Side-chain substitutions in a minibinder against a GtrA-like protein

The target is a GtrA-like protein domain-containing protein from Opitutae.

Target sequence: MAALASAFFILWGVYINWNYGTEAIIQVGVTQGIISFVSTFISSDALQRLYRTIKRFGWHGSINVPVGFLLINGAIFGAHFLAGTPRILPTMAPGLIVSVFFCSAYTYRLSLAFAKREA

Starting binder sequence: PRRGLYEAGAFKFAMHSLVGSIAERIRRRGGELSPRTEITLFLVQIVADIVAYRMMLDDLDEQLEEELRQ

Co-folded model of the target and the binder:
Amino acid sequence: MAALASAFFILWGVYINWNYGTEAIIQVGVTQGIISFVSTFISSDALQRLYRTIKRFGWHGSINVPVGFLLINGAIFGAHFLAGTPRILPTMAPGLIVSVFFCSAYTYRLSLAFAKREA
Amino acid sequence: PRRGLYEAGAFKFAMHSLVGSIAERIRRRGGELSPRTEITLFLVQIVADIVAYRMMLDDLDEQLEEELRQ
Repeated sequence: MAALASAFFILWGVYINWNYGTEAIIQVGVTQGIISFVSTFISSDALQRLYRTIKRFGWHGSINVPVGFLLINGAIFGAHFLAGTPRILPTMAPGLIVSVFFCSAYTYRLSLAFAKREA
Repeated sequence: PRRGLYEAGAFKFAMHSLVGSIAERIRRRGGELSPRTEITLFLVQIVADIVAYRMMLDDLDEQLEEELRQ
């Protein structure tokens, strides 16, 4: 499902932009897509590793939410900066809003799993 | 092994690539993004991110269930 959806939207983007200075438009789109793809895997791994580290220090797991938010979105900001994205913060804005809830929900799920192991 | 995570990543790739290409195409036509167009692209990205994050949460749930079996 998602692989077919991804292929369709990529081909659609290429088709729509063919006649309008296609090279630069495709570069901008692919750059944002690559950052988003990579960040998906990094976010999952980072939140899990960070949560375990926080618990090893004896701290409350809820600290994972603000720290994970900053780490993940800081990495995305850095990736956009290195790629030369012209308007980094507007590009990130929808993700910043949603990531507040994502980090909270992800950390909550991790906290439940840790509570079960102690039982 | 992590099919839900790959699906989320692929979906985000497609949606963010599309939104970025559309915005750049409009900008290169010498036009400015109208407030209505900016809000539309913003909302599309929010919905796309919600869907992808739900897939990632489902992936986490599956991963945690496997760890409990050990």

Every structure and binding outcome here is a computed prediction, and none has been measured.

1. The first variant changes binder K to G at position 12, G to Y at 20 and E to R at 24. Against the starting parent sequence, the predicted outcome is a loss. In the parent, K12 touches target S36 and hydrogen-bonds to S39, while E24 rests on target I25 and V28. The variant cannot be placed reliably, so the cause is unresolved, and it is dropped.

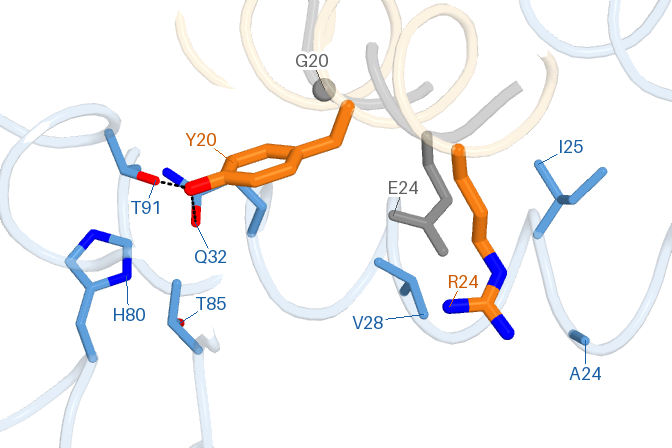
G to Y at 20 and E to R at 24, with old side chains gray, new ones orange and target residues, including I25, V28 and Q32, blue. Here and below, any dashes link polar atoms that lie close in one sampled model; the description keeps to bonds found in a majority of the models.

2. The binder bearing Y to M at position 53 is predicted to engage the target more tightly than the parent sequence. Tyrosine lies against target V98 and F102; methionine keeps both and adds F101. A flexible, nonpolar side chain probably fits this hydrophobic patch better, although binder I46 and I50 lose contact with target V98. M53 is carried forward.

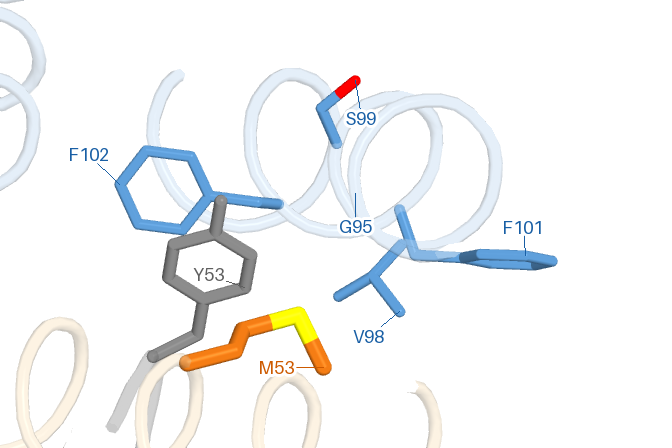
Y to M at 53, beside target V98, F101 and F102.

3. Changing F to Y at position 11 and Q to K at 63 is predicted to reduce affinity. Position 11 loses a backbone hydrogen bond to target S6, whereas K63 keeps the glutamine's hydrogen bond to target Q48 and adds packing. The lost bond may matter, but neither substitution is tested alone. The parent sequence stands.

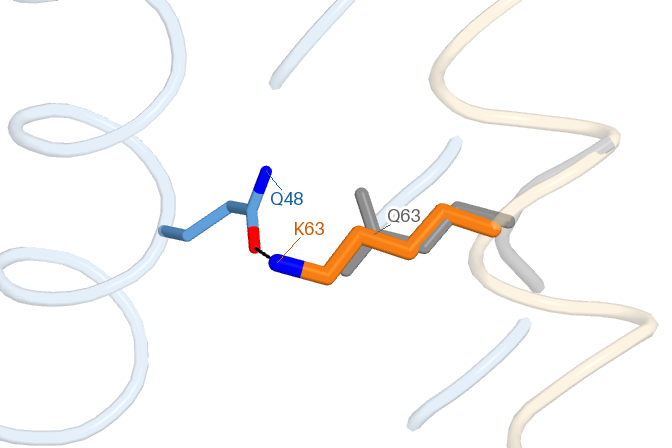
Q to K at 63, beside target Q48.

4. Changing R to I at position 2 should make binding much weaker. The arginine, in the binder's opening loop, hydrogen-bonds to target S44, and the variant has no dependable bound arrangement. An isoleucine side chain cannot make that bond, which suggests that R2 is a polar anchor. R2 stays.

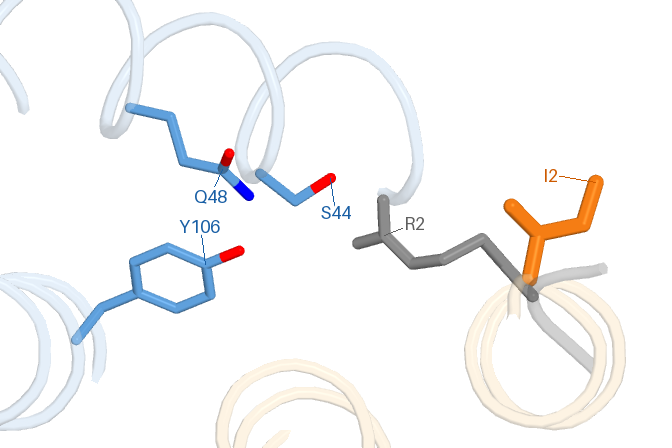
R to I at 2, with target S44, Q48 and Y106.

5. For A to S at position 10 with F to R at 42, the computed outcome is a large loss. Parent A10 only grazes the target, but F42 covers target A93, P94 and I97. A charge on that nonpolar patch is a plausible cause, though the paired changes and uncertain placement leave this open. Both are discarded.

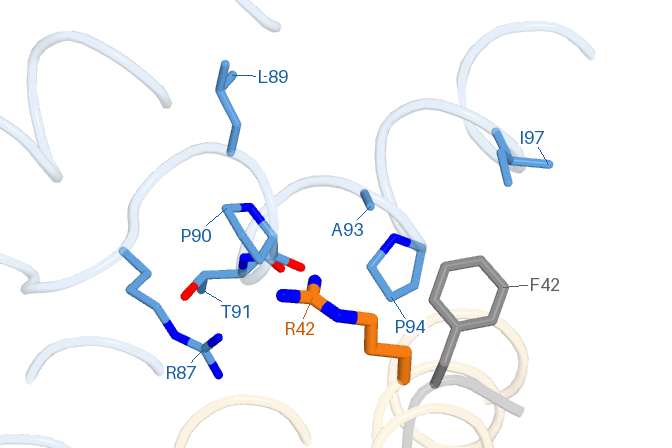
F to R at 42, laid onto the parent's pose near target A93, P94 and I97.

6. With F to R at position 13 and Q to L at 63, the binder is expected to hold the target far less tightly. F13 sits against target I10, G33, I34 and F37, a surface poorly suited to charge, and leucine cannot reproduce the hydrogen bond to target Q48. Either change could explain why no convincing complex emerges. Neither is kept.

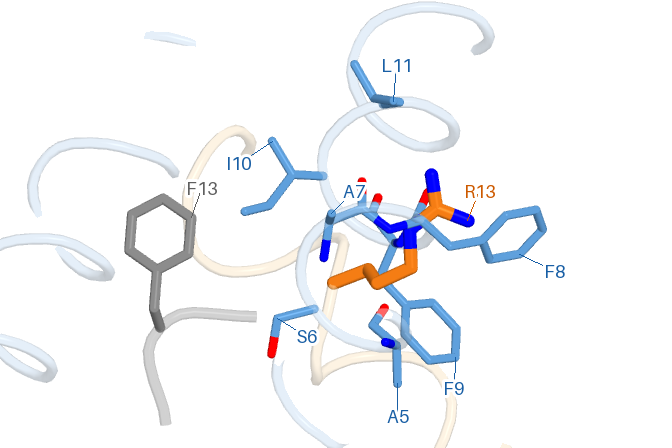
F to R at 13, overlaid on the parent's pose near target S6, F9 and I10.

7. Changing Y to F at position 6 and R to A at 25 is predicted to roughly preserve affinity. The ring at 6 keeps target F41 and gains F37, while the shortened residue 25 keeps target I25 and loses Y20. The effects may be small or may cancel. The parent sequence is unchanged.

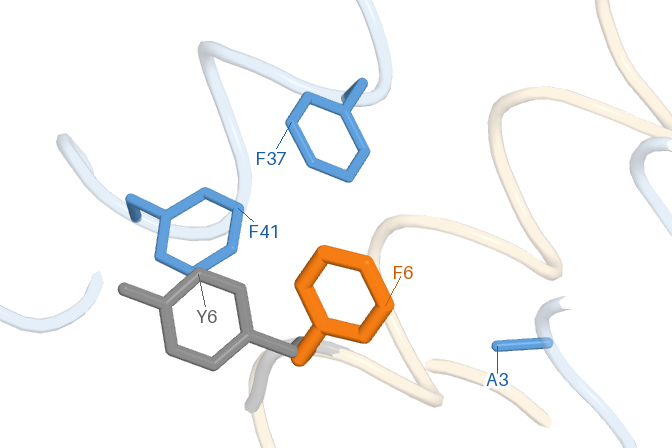
Y to F at 6, with target F37 and F41.

8. Changing K to R at position 12 and G to A at 20 should make binding tighter. In this parent, lysine simply rests on target S36. Arginine, with more donor groups, also hydrogen-bonds to the S36 backbone and to target S39 and T40. Alanine sits against target V28 and Q32, which glycine hardly reaches, and binder H16 gains a hydrogen bond to Q32. Both substitutions may contribute, and both are adopted.

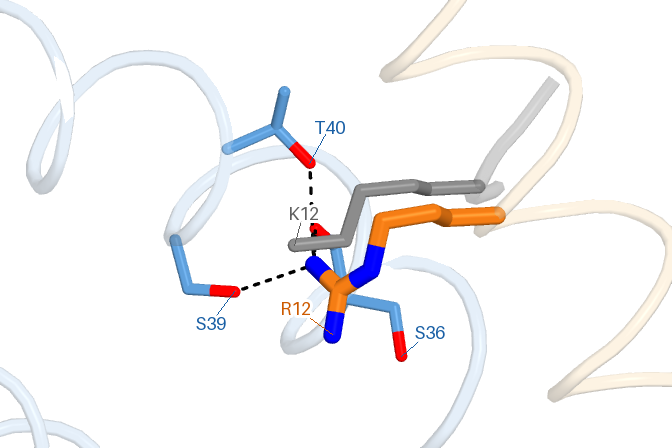
K to R at 12, with target S36, S39 and T40.

9. The modelled outcome for R to Q at position 12 with L to M at 57 is a loss. Glutamine still touches target S36 but makes none of the arginine's hydrogen bonds. Methionine meets target A105, Y106 and R109 just as leucine does, so the shorter side chain at 12 is the likelier cause. The parent sequence is retained.

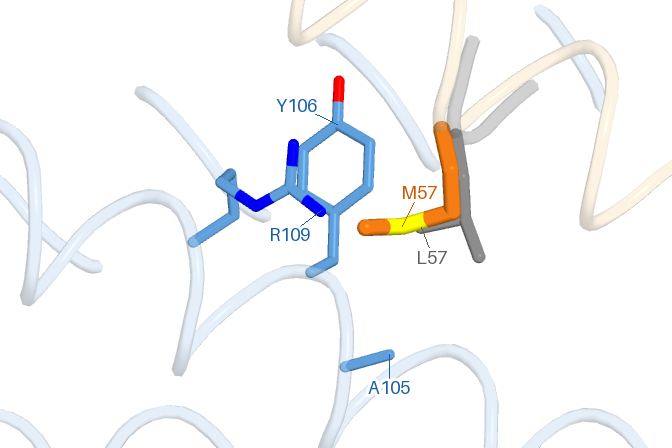
L to M at 57, with target A105, Y106 and R109.

10. The binder bearing D to E at position 49 is predicted to engage the target about as tightly as the parent sequence. The longer acid keeps target V98 and reaches G95. Elsewhere, binder S17 regains a hydrogen bond to the target G29 backbone, while binder H16 loses its bond to target Q32. The variant is set aside.

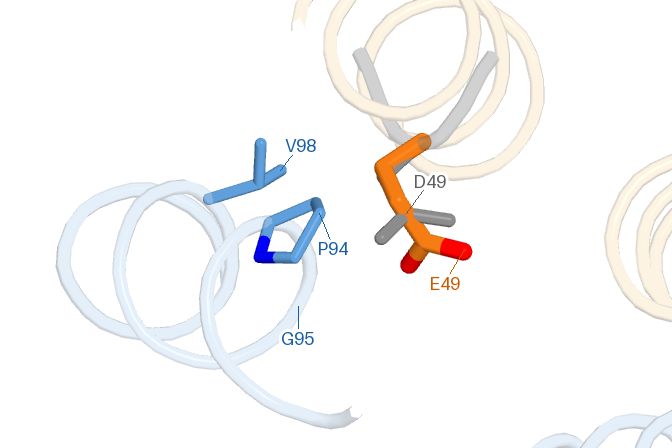
D to E at 49, with target P94, G95 and V98.

11. Together, I to F at position 46, D to E at 49 and L to E at 68 are predicted to enhance affinity. F46 offers a larger surface to the same target residues, P94, I97 and V98, and E49 again reaches target G95. E68 adds a salt bridge to target K116, which leucine merely touches, and binder E38 now pairs with target R87. Since E49 alone is neutral, the gain probably involves the ring or the salt bridges. All three substitutions enter the parent sequence.

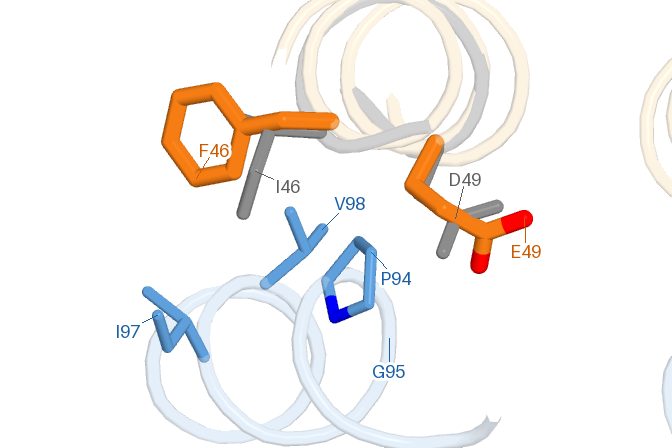
I to F at 46 and D to E at 49, with target P94, G95, I97 and V98.

12. Changing R to A at position 25, now alone, should tighten binding. Alanine again keeps target I25 and gives up Y20, and binder S21 recovers a hydrogen bond to the I25 backbone. A smaller side chain may let the first helix seat better. The neutral result in variant 7 could reflect its second substitution or its different parent. A25 is kept.

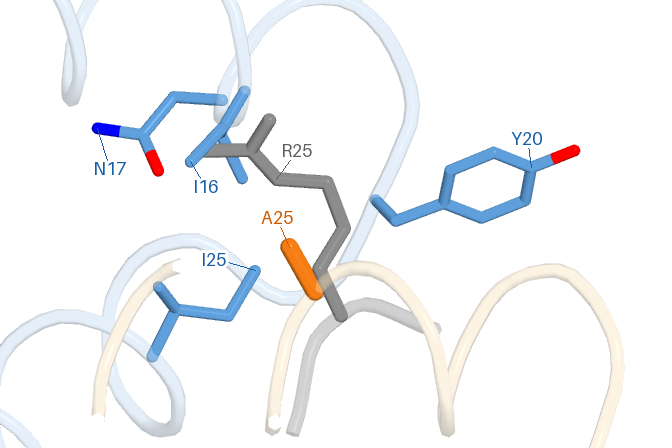
R to A at 25, with target Y20 and I25.

13. For G to R at position 9 with S to D at 21, the predicted outcome is a large loss. G9 skims target F37 and T40, where arginine may not fit, and aspartate lacks the hydroxyl that S21 can offer the target I25 backbone. No reliable complex is available to distinguish these explanations. The variant is dropped.

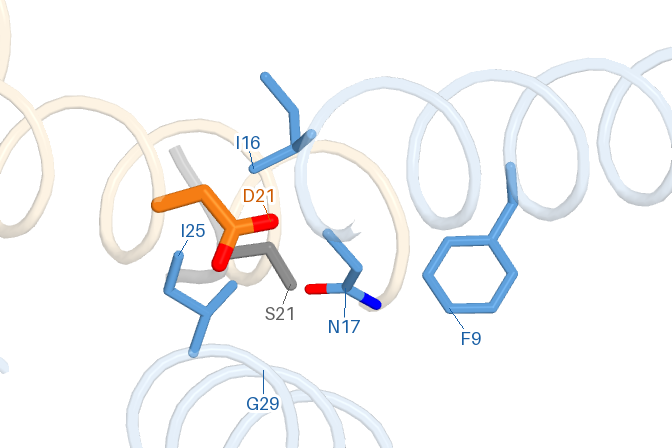
S to D at 21, with target N17, I25 and G29.

14. The binder bearing A to Q at position 10, A to I at 25 and Q to K at 63 is expected to engage far less tightly. Q10 makes fuller contact with target A2, residue 25 still touches target I25, and K63 still hydrogen-bonds to target Q48. These contacts do not explain the decline. The parent sequence stands.

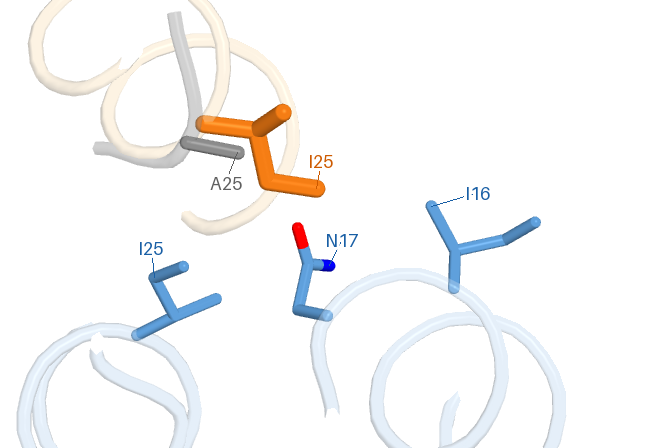
A to I at 25, with target I16, N17 and I25.

15. Changing F to P at position 46 is predicted to reduce affinity sharply. Proline touches target P94 but gives up the ring's contacts with I97 and V98. Binder H16 and S17 also lose hydrogen bonds, and binder E38 its salt bridge. Proline lacks a backbone NH and may distort the second helix, which would account for such distant effects. F46 stays.

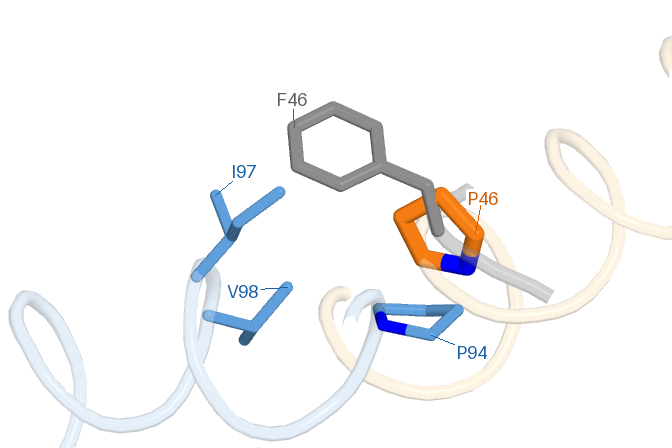
F to P at 46, with target P94, I97 and V98.

16. Changing I to A at position 22 should leave binding about the same. Isoleucine only brushes target W12 and alanine makes no lasting contact, so the position appears peripheral. The substitution is not adopted.

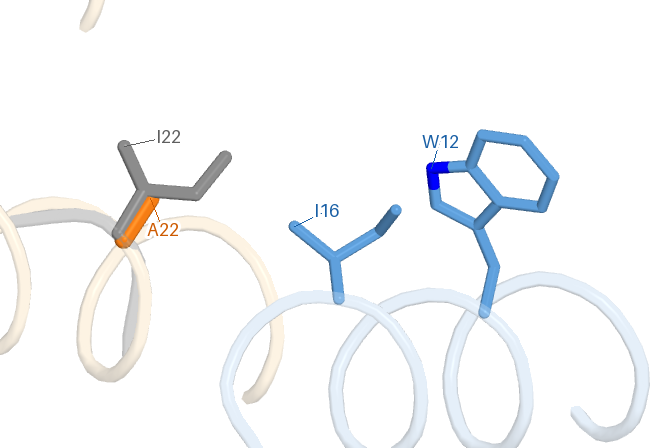
I to A at 22, with target W12 and I16.

17. The computed outcome for P to S at position 1 with G to S at 30 is a gain. Neither position, one in the opening loop and one in the first helix, contacts the target consistently before or after, so direct contacts offer no explanation. Both substitutions are kept.

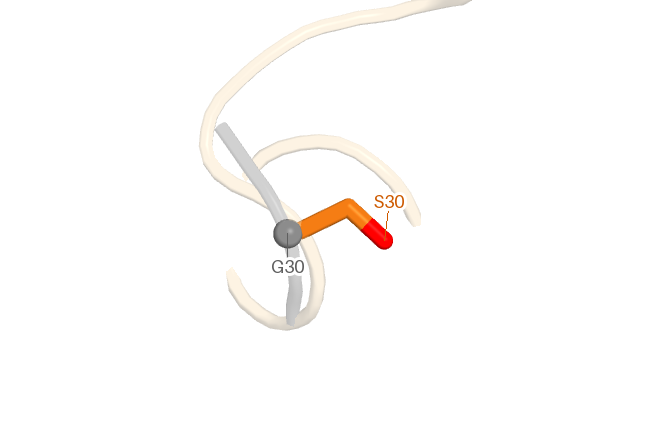
G to S at 30, with no target residue near enough to draw.

Variant 17 is the best design overall, and it is predicted to bind far better than the starting binder, with a confidently modelled interface.

Final binder sequence: SRRGLYEAGAFRFAMHSLVASIAEAIRRRSGELSPRTEITLFLVQFVAEIVAMRMMLDDLDEQLEEEERQ

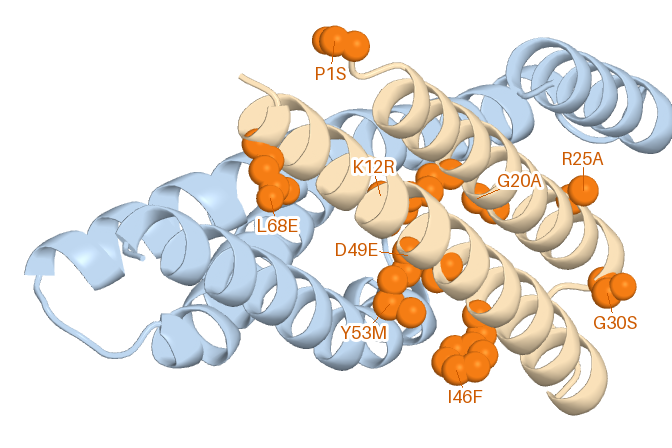
The final complex, with the target pale blue, the binder pale orange and side chains that differ from the start as orange spheres.

Along the binder's second helix, the predictions favor nonpolar side chains: F42 and F46 around target P94 and I97, M53 against target V98, F101 and F102, and L57 beside target Y106. Acids at binder positions 38, 61 and 68 complement target R87, R109 and K116, although their individual contributions are untested.

In the opening loop and first helix, the predictions favor long hydrogen-bond donors, with R2 at target S44 and R12 at target S36, S39 and T40. The favored designs also keep aromatic F13 over target G33, I34 and F37, and small residues at 20, 21 and 25 facing target I25, V28 and Q32.

The clearest changes to avoid are isoleucine at binder position 2 and proline at 46. Arginine at 9, 13 or 42 and aspartate at 21 also look unfavorable, though each is seen only alongside another substitution.